Mutational analysis of a minibinder against an actinomycete reductase C-terminal domain-containing protein

Sequence of the target, a reductase C-terminal domain-containing protein from Actinomycetes (possibly a single domain of it): MEYVGFVKPGGYDQVVFRGDVAAREFIAFWLKDDRVLAGMNVNIWDVIEPIEELIRARTPVDPRALADPDQPLDHLPR

Sequence of the starting minibinder: ELRIFRFRSDKRIIVFEKSGDVFAFVKHLVEILEHQVENDPEHKDNIKILIEVILVMVEELAKENPKFAPFLEEVKELLKKIESQ

Here is the predicted structure of the unmutated complex.
């Protein structure tokens, strides 16, 4: 697994899961006000750059699009 | 620069920060898990899987360095707590 970003305990208001959590093939995102603070990828690889870009952008994302594995992380709607 | 931590079955965590950051990183993750267990019961199934993923990492760290053994016990207690909800 990999982890990028930082979030204080209580410093997030939502956790969004993308992929197959039961199969341990997923990304978890910690959000505040629809902005990505941190991401953890589990058995999904080559996603660090798009996760970093989401964190650095500090712009709101649609949590439903973020959760959708068919929606590319580097081309989220907004 | 953002911090990137990597763990694989046969690899150490890679940290972009100064020495001691792995211990602080594990402490941080355990604090996040504890907050989720106490405050997000509606997602308990997903939180349980997060705990199990972190448990695997802490088990491997504790095999190599006993200073991580307290985190191993703490994560095991979080797993019991979420399973009882």
């Amino acid at each position: 697994m990999e982890y990028v970003g930082f979030v204080k305990p209580g410093g997030y208001d939502q956790v969004v899961f993308r992929g197959d959590v039961a199969a341990r093939e997923f990304i978890a995102f910690w959000l505040k006000d629809d902005r990505v603070l941190a991401g953890m990828n589990v058995n999904i690889w080559d996603v660090i750059e798009p996760i970093e870009e989401l964190i650095r952008a500090r712009t709101p994302v649609d949590p439903r699009a973020l959760a959708d594995p068919d929606q590319p992380l580097d081309h989220l709607p907004r | 620069e953002l911090r990137i931590f990597r763990f694989r079955s046969d690899k150490r965590i890679i940290v972009f920060e100064k020495s001691g950051d792995v211990f602080a990183f594990v402490k941080h993750l355990v604090e996040i898990l504890e907050h989720q267990v106490e405050n997000d019961p509606e997602h308990k199934d997903n939180i349980k899987i997060l705990i199990e993923v972190i448990l695997v990492m802490v088990e491997e760290l504790a095999k190599e360095n006993p200073k991580f053994a307290p985190f191993l016990e703490e994560v095991k207690e979080l797993l019991k707590k979420i399973e009882s909800q």

All structures were predicted, and whether a mutation strengthened, weakened or preserved binding was decided by computation rather than measurement.

(1) Mutant H28V/E31Y/N46K was predicted to be a poorer binder than the starting design. In the binder's first helix, H28 had rested against target loop residues F6 and V7, which the shorter valine hardly reached. Y31 gained contact with target P9 as binder I32 and H35 lost it, while K46, in the second helix, stayed against target F17 and V21. A looser fit along the target loop may explain the result, and the mutations were dropped.

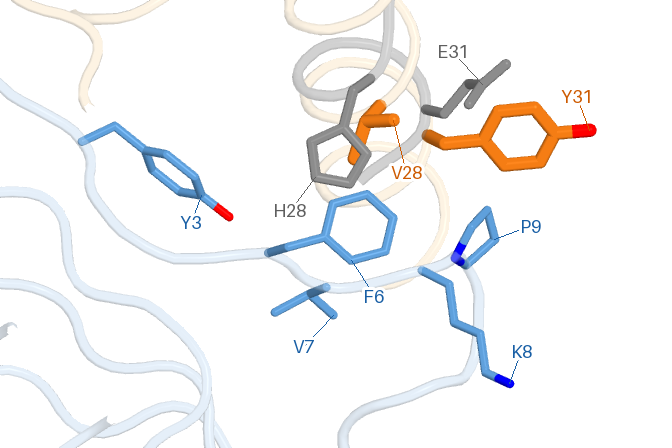
H28V and E31Y beside target Y3 and F6 to P9, with old side chains in gray, new ones in orange and target residues in blue. Each close-up shows one of several predicted models, with close polar atoms joined by dashes; the text goes by what most predictions agree on, which may be fewer bonds.

(2) With F25L/I49V, the binder's modelled affinity held roughly steady. L25, in the first helix, kept contact with target Y3 but not M1, and V49, in the second, met target V21, R24 and F26 as isoleucine had. Smaller hydrophobic side chains seemed adequate at both sites, but the starting sequence remained the best design so far.

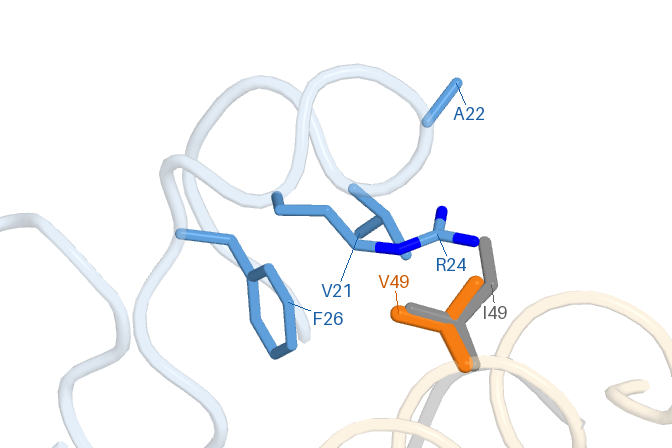
I49V with target V21, A22, R24 and F26.

(3) Predicted binding after E1D/F25W/E52F was on par with that of the starting design. D1 gave up a marginal contact with target R56, and W25 touched target Y3 but not M1. Phenylalanine at binder position 52, in the second helix, could not keep the glutamate's salt bridge to target R24, so that ion pair appeared dispensable here. None of the mutations was kept.

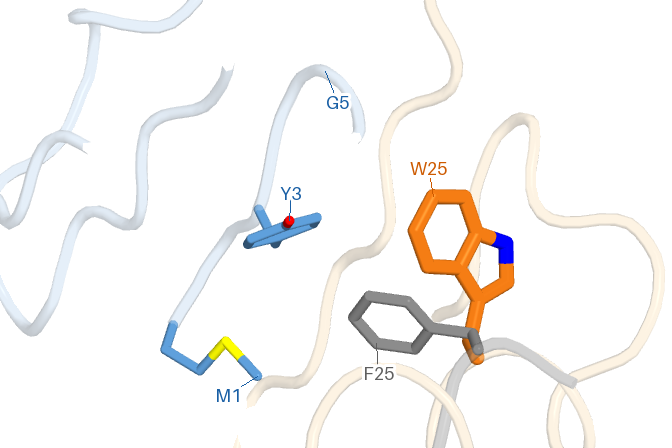
F25W with target M1, Y3 and G5.

(4) Mutant E1Q/L50M behaved in the predictions as an improved binder. L50, in the second helix, had lain against F26, W30 and M40 on the target's strands. Methionine kept all three and also reached target F17, which binder H43 now touched too. Its long, flexible side chain plausibly suited this aromatic surface. The terminal Q1 only grazed target R58, although its share of the gain was not tested separately. This became the best design so far.

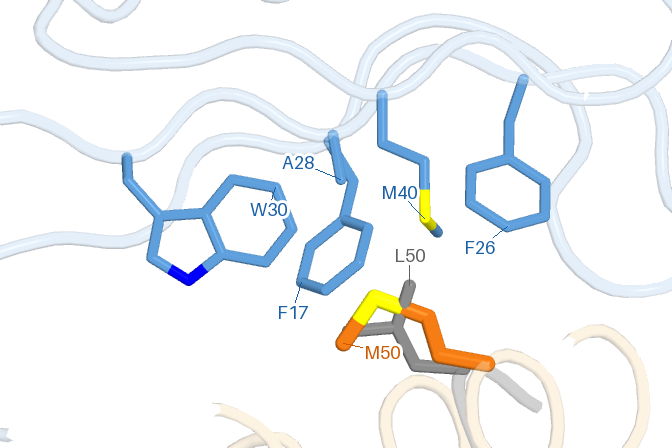
L50M with target F17, F26, A28, W30 and M40.

(5) L2I/R3Y left the expected affinity essentially unchanged. In the binder's N-terminal loop, I2 kept target I55 but exchanged the target's E52 and R56 for V4 and G5. Y3 of the binder preserved the backbone hydrogen bond to target G5 and added contact with the target's Y3 and F6. The extra packing brought no evident benefit, and neither mutation was retained.

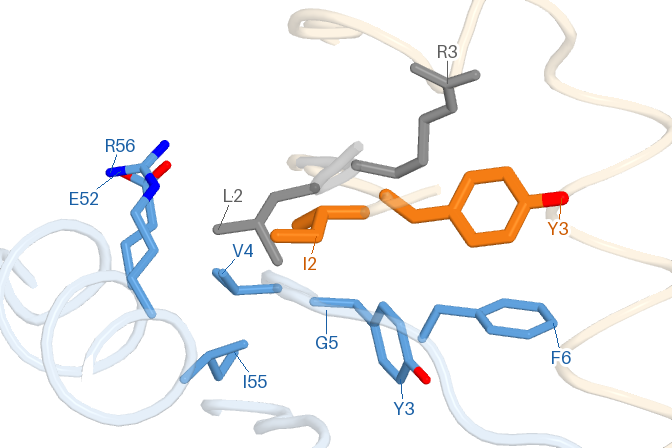
L2I and R3Y with target Y3 to F6, E52, I55 and R56.

(6) Computed binding after R3Q/F5Y/F7Y matched that of the best design so far. These positions, in and just before the binder's first strand, kept their backbone hydrogen bonds to target G5, Y3 and M1, respectively. Such strand pairing uses main-chain atoms, which probably explains the tolerance of new side chains. The mutations were not carried forward.

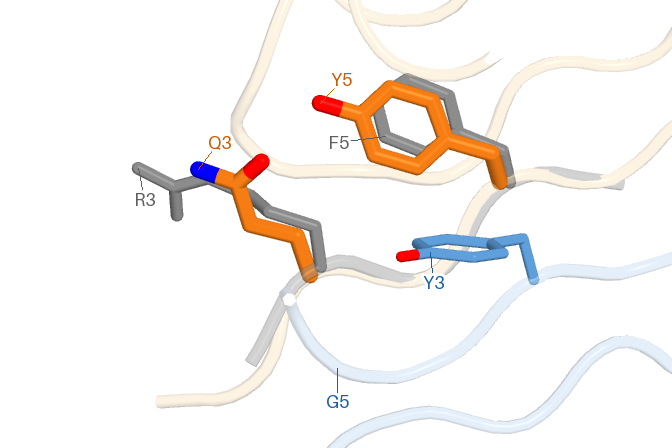
R3Q and F5Y with target Y3 and G5.

(7) Mutant L29E/N46Y was predicted to be a severely compromised binder and was discarded. E29, in the first helix, still lay against target Y3, but neighbouring binder H28 lost its hydrogen bond to that tyrosine and its packing with target Y3 and V7. Y46 met target F17 and V21 as asparagine had. The cost of placing a carboxylate at a hydrophobic contact is a likely cause, though the bulkier Y46 may have contributed.

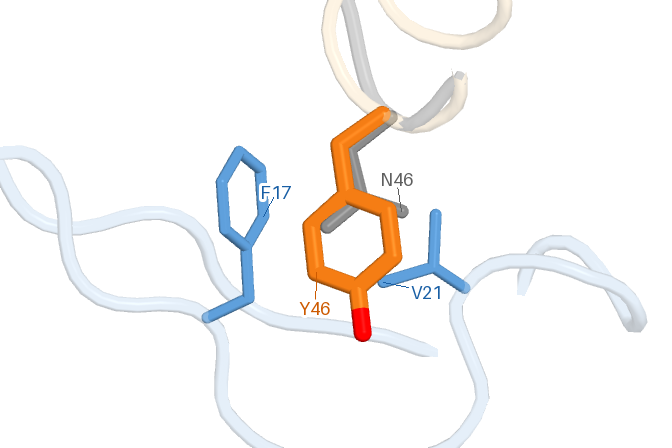
N46Y with target F17 and V21.

(8) When R3V/E52D was introduced, modelled affinity stayed about level. Binder V3 maintained the backbone bond to target G5, and the shorter D52 still formed a salt bridge with target R24. Both interactions thus survived a change of side chain, and the E1Q/L50M design remained in place.

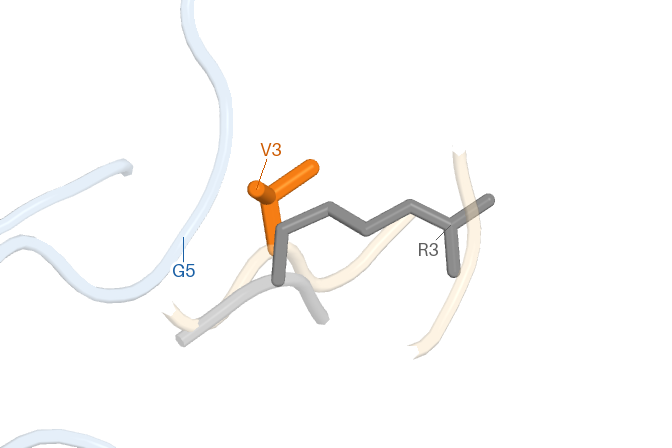
R3V with target G5.

(9) Binding after R3H/N46D/V53I was predicted to be worse than that of the best design so far. H3 kept the backbone bond to target G5, and D46 remained against target F17 and V21. In the second helix, I53 held target V42 and traded M1 for F26, while binder I54 took up M1. These contacts did not clearly explain the decline, although a short, charged aspartate may sit poorly beside nonpolar residues. The mutant was set aside.

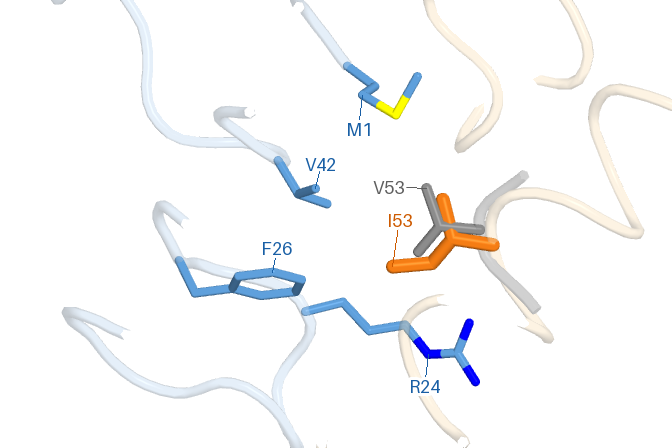
V53I with target M1, R24, F26 and V42.

(10) Mutant I4E/Q36Y emerged from the calculations as a weaker binder. I4, in the first strand, had packed against target V4 and I48, whereas glutamate lost both and brought a negative charge close to target E52. In the first helix, Y36 left target W30, to which glutamine had been hydrogen bonded, for V15 and F17. Either charge repulsion or the loss of W30 could have been responsible, and neither mutation was kept.

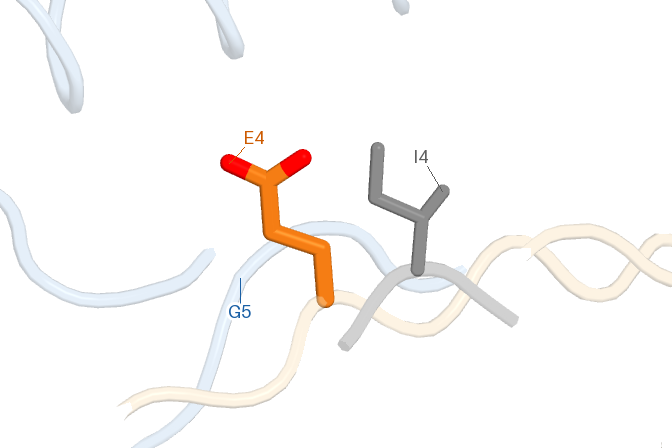
I4E near target G5, with the old binder laid onto the new pose.

(11) F25Q/N46Q produced no clear shift in predicted affinity. Q25 lost target M1 and scarcely touched Y3, while Q46 preserved the contacts with target F17 and V21. That a polar residue could replace the phenylalanine suggested that binder position 25 contributed little. The best design so far was unchanged.

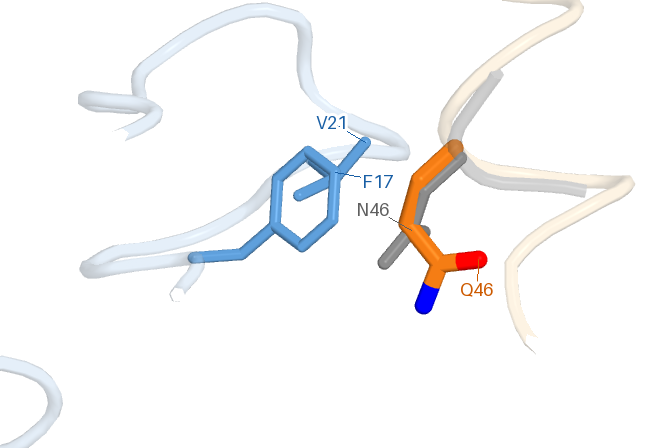
N46Q with target F17 and V21.

(12) Expected binding after R3Q/F25Y was comparable to that of the best design so far. Q3 again retained the backbone bond to target G5, and Y25 made no consistent contact with the target, further evidence that the side chain at 25 was expendable. These mutations were also left behind.

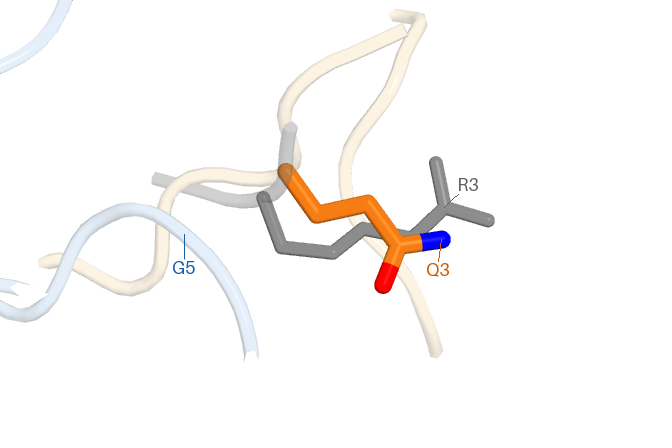
R3Q with target G5.

(13) Mutant L29I/H35D/V53I was computed to be a better binder. I29 stayed on target Y3. D35, in the first helix, kept the histidine's contact with target P9 and hydrogen bond to Y12, and added a hydrogen bond to the backbone of G10, as suits a carboxylate facing a loop's amide groups. I53 lay against target R24, F26 and V42, leaving M1 to binder I54. The new hydrogen bond is an attractive explanation, particularly as V53I had also appeared in a weaker mutant, but it was not isolated. All three mutations were carried forward.

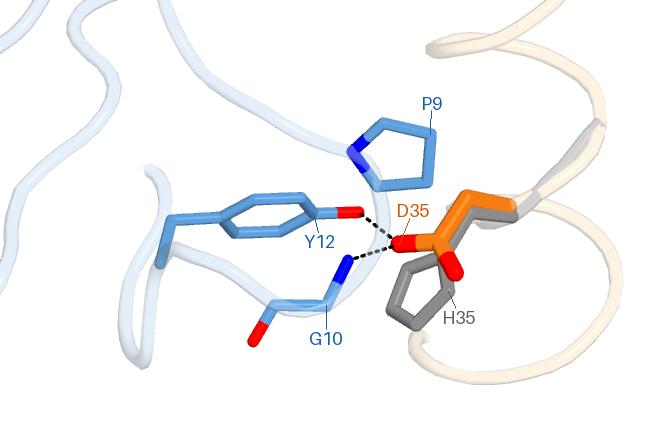
H35D with target P9, G10 and Y12.

(14) With L2A/N46E, modelled affinity held steady relative to the new best design. A2 lost the leucine's contact with target I55 and only brushed G5, suggesting that this loop side chain mattered little. E46 stayed against target F17 and V21, so a negative charge was tolerable there, at least on a side chain longer than aspartate. Neither mutation was adopted.

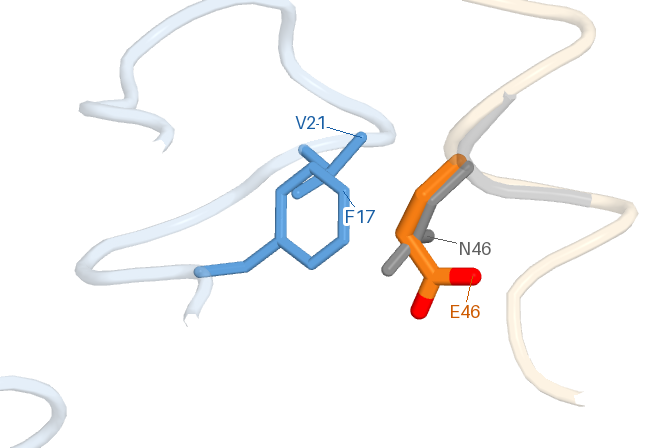
N46E with target F17 and V21.

(15) Predicted binding after I32Y/D35L was far worse than that of the best design so far. Y32, in the first helix, kept target W30 but shifted from V7 and P9 to Y12 and V15. Leucine at 35 could form neither of the aspartate's hydrogen bonds, to target G10 and Y12, and binder Q36 lost its bond to target W30. The bulky ring and the missing carboxylate together probably dismantled this polar network, and the mutant was rejected.

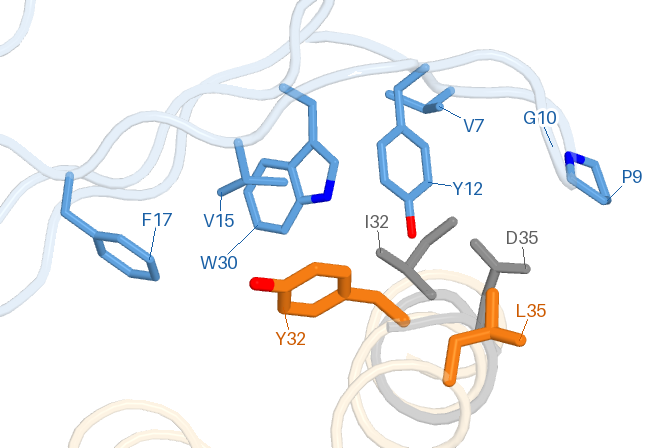
I32Y and D35L with target V7, P9, G10, Y12, V15, F17 and W30.

(16) Mutant I4R/F5L/I32L behaved in the models as an equivalent of the best design so far. R4 left target V4, and L5 lost both its packing and its backbone bond with target Y3, so that the two only skimmed the target's N-terminus. L32 kept target V7 and W30 and exchanged P9 for Y12. Either this part of the strand pairing was not essential or L32 offset its loss. The mutant was not taken further.

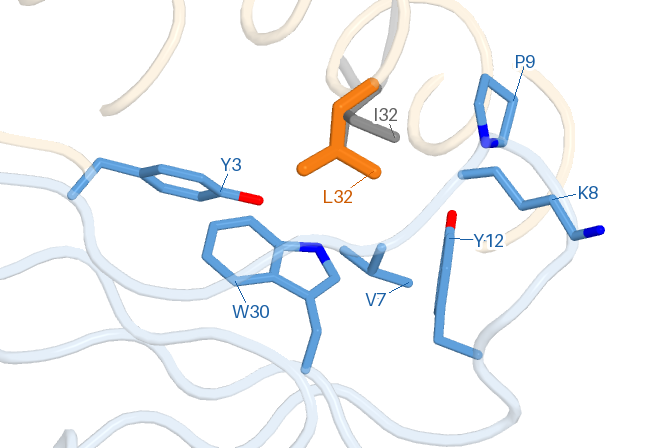
I32L with target Y3, V7, K8, P9, Y12 and W30.

(17) On introduction of R6K/M50D, predicted affinity fell sharply. R6, in the first strand, had formed a salt bridge with target E2, and M50 had been seated against target F17, F26 and M40. The mutant could not be placed reliably on the target, so its contacts were unknown. Since lysine conserves the positive charge, an aspartate facing the hydrophobic patch seems the likelier cause. Both mutations were discarded.

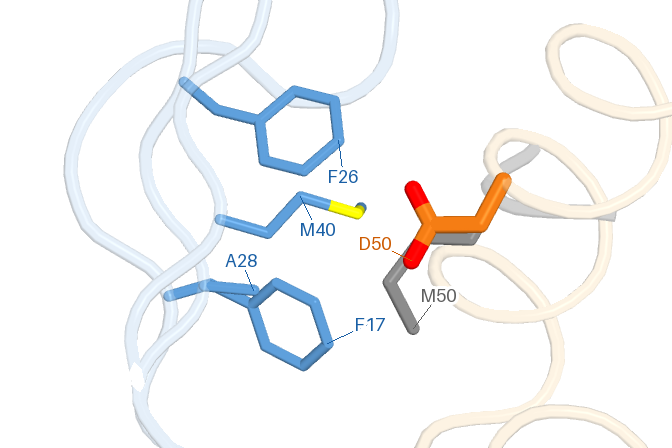
M50D with target F17, F26, A28 and M40, the mutant being laid onto the earlier design's pose.

(18) Computed binding after F7L/I49L was weaker than that of the best design so far. L7 kept the backbone bond to target M1 but lost the ring's packing against it. L49 still touched target V21 and A22, yet further along the helix binder E52 lost its salt bridge to target R24, and I53 its contact with target V42. The missing ring or a subtly displaced second helix might account for the result, and the mutations were not retained.

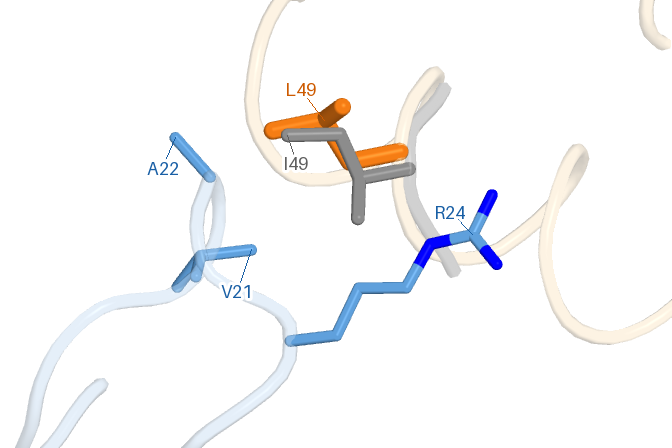
I49L with target V21, A22 and R24.

(19) Mutant I32L/Q36M was predicted to be a stronger binder. L32 again lay against target V7, Y12 and W30. M36 gave up the glutamine's hydrogen bond to target W30 and its contact with Y12, packing instead against V15 and W30. Binder I29 also gained target M40 as M50 lost it. A flexible nonpolar side chain at 36 plausibly suited this surface, and the earlier neutral mutant containing I32L points toward Q36M without isolating it. Both mutations were kept.

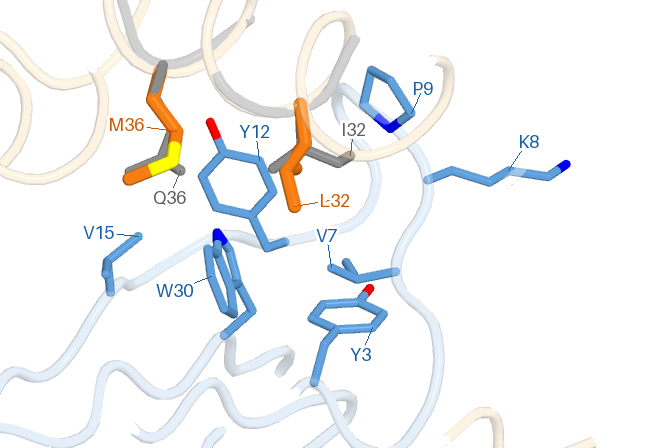
I32L and Q36M with target Y3, V7, K8, P9, Y12, V15 and W30.

The best design overall combined E1Q, L29I, I32L, H35D, Q36M, L50M and V53I. It was predicted to bind far better than the starting design, with a confidently modelled interface.

Final sequence: QLRIFRFRSDKRIIVFEKSGDVFAFVKHIVELLEDMVENDPEHKDNIKIMIEIILVMVEELAKENPKFAPFLEEVKELLKKIESQ

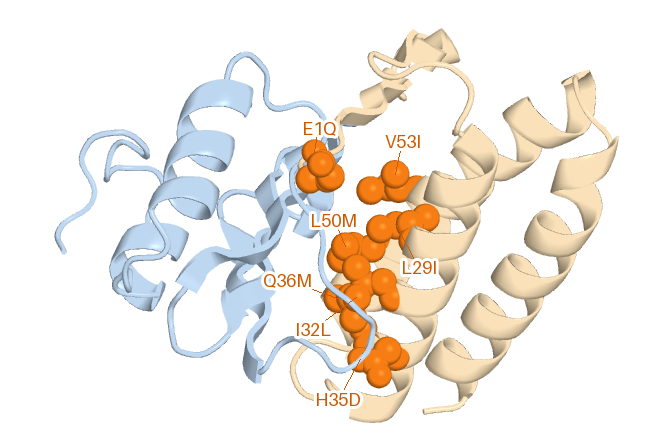
The final complex, with the target in pale blue, the binder in pale orange and the side chains that differ from the start as orange spheres.

Taken together, the predictions favored a binder whose two helices cover the target's hydrophobic face with aliphatic side chains. This meant methionine at binder position 50 against target F17, F26 and W30, methionine at 36 against target V15 and W30, leucine or isoleucine at 32 beside target V7, and isoleucine at 29 and 53 against target Y3 and V42, respectively. At the edge of this patch, the favored designs had aspartate at 35, hydrogen bonded to target G10 and Y12, and histidine at 28 against target Y3 and F6. They also retained the first strand's backbone pairing with the target's N-terminus, an aromatic ring at 7 and the salt bridge from binder R6 to target E2. Binder positions 2, 3, 25 and 52 were permissive, and 46 accepted asparagine, glutamine or glutamate.

The predictions most strongly disfavored mutants that put acidic residues at the hydrophobic positions 29 or 50, or that combined a bulky ring at 32 with the loss of hydrogen bonding at 35. Smaller predicted losses accompanied glutamate at 4 near target E52, valine at 28, tyrosine at 36, aspartate or lysine at 46, and leucine at 7 and 49. Because every mutant carried several mutations, these preferences for individual positions remain inferences.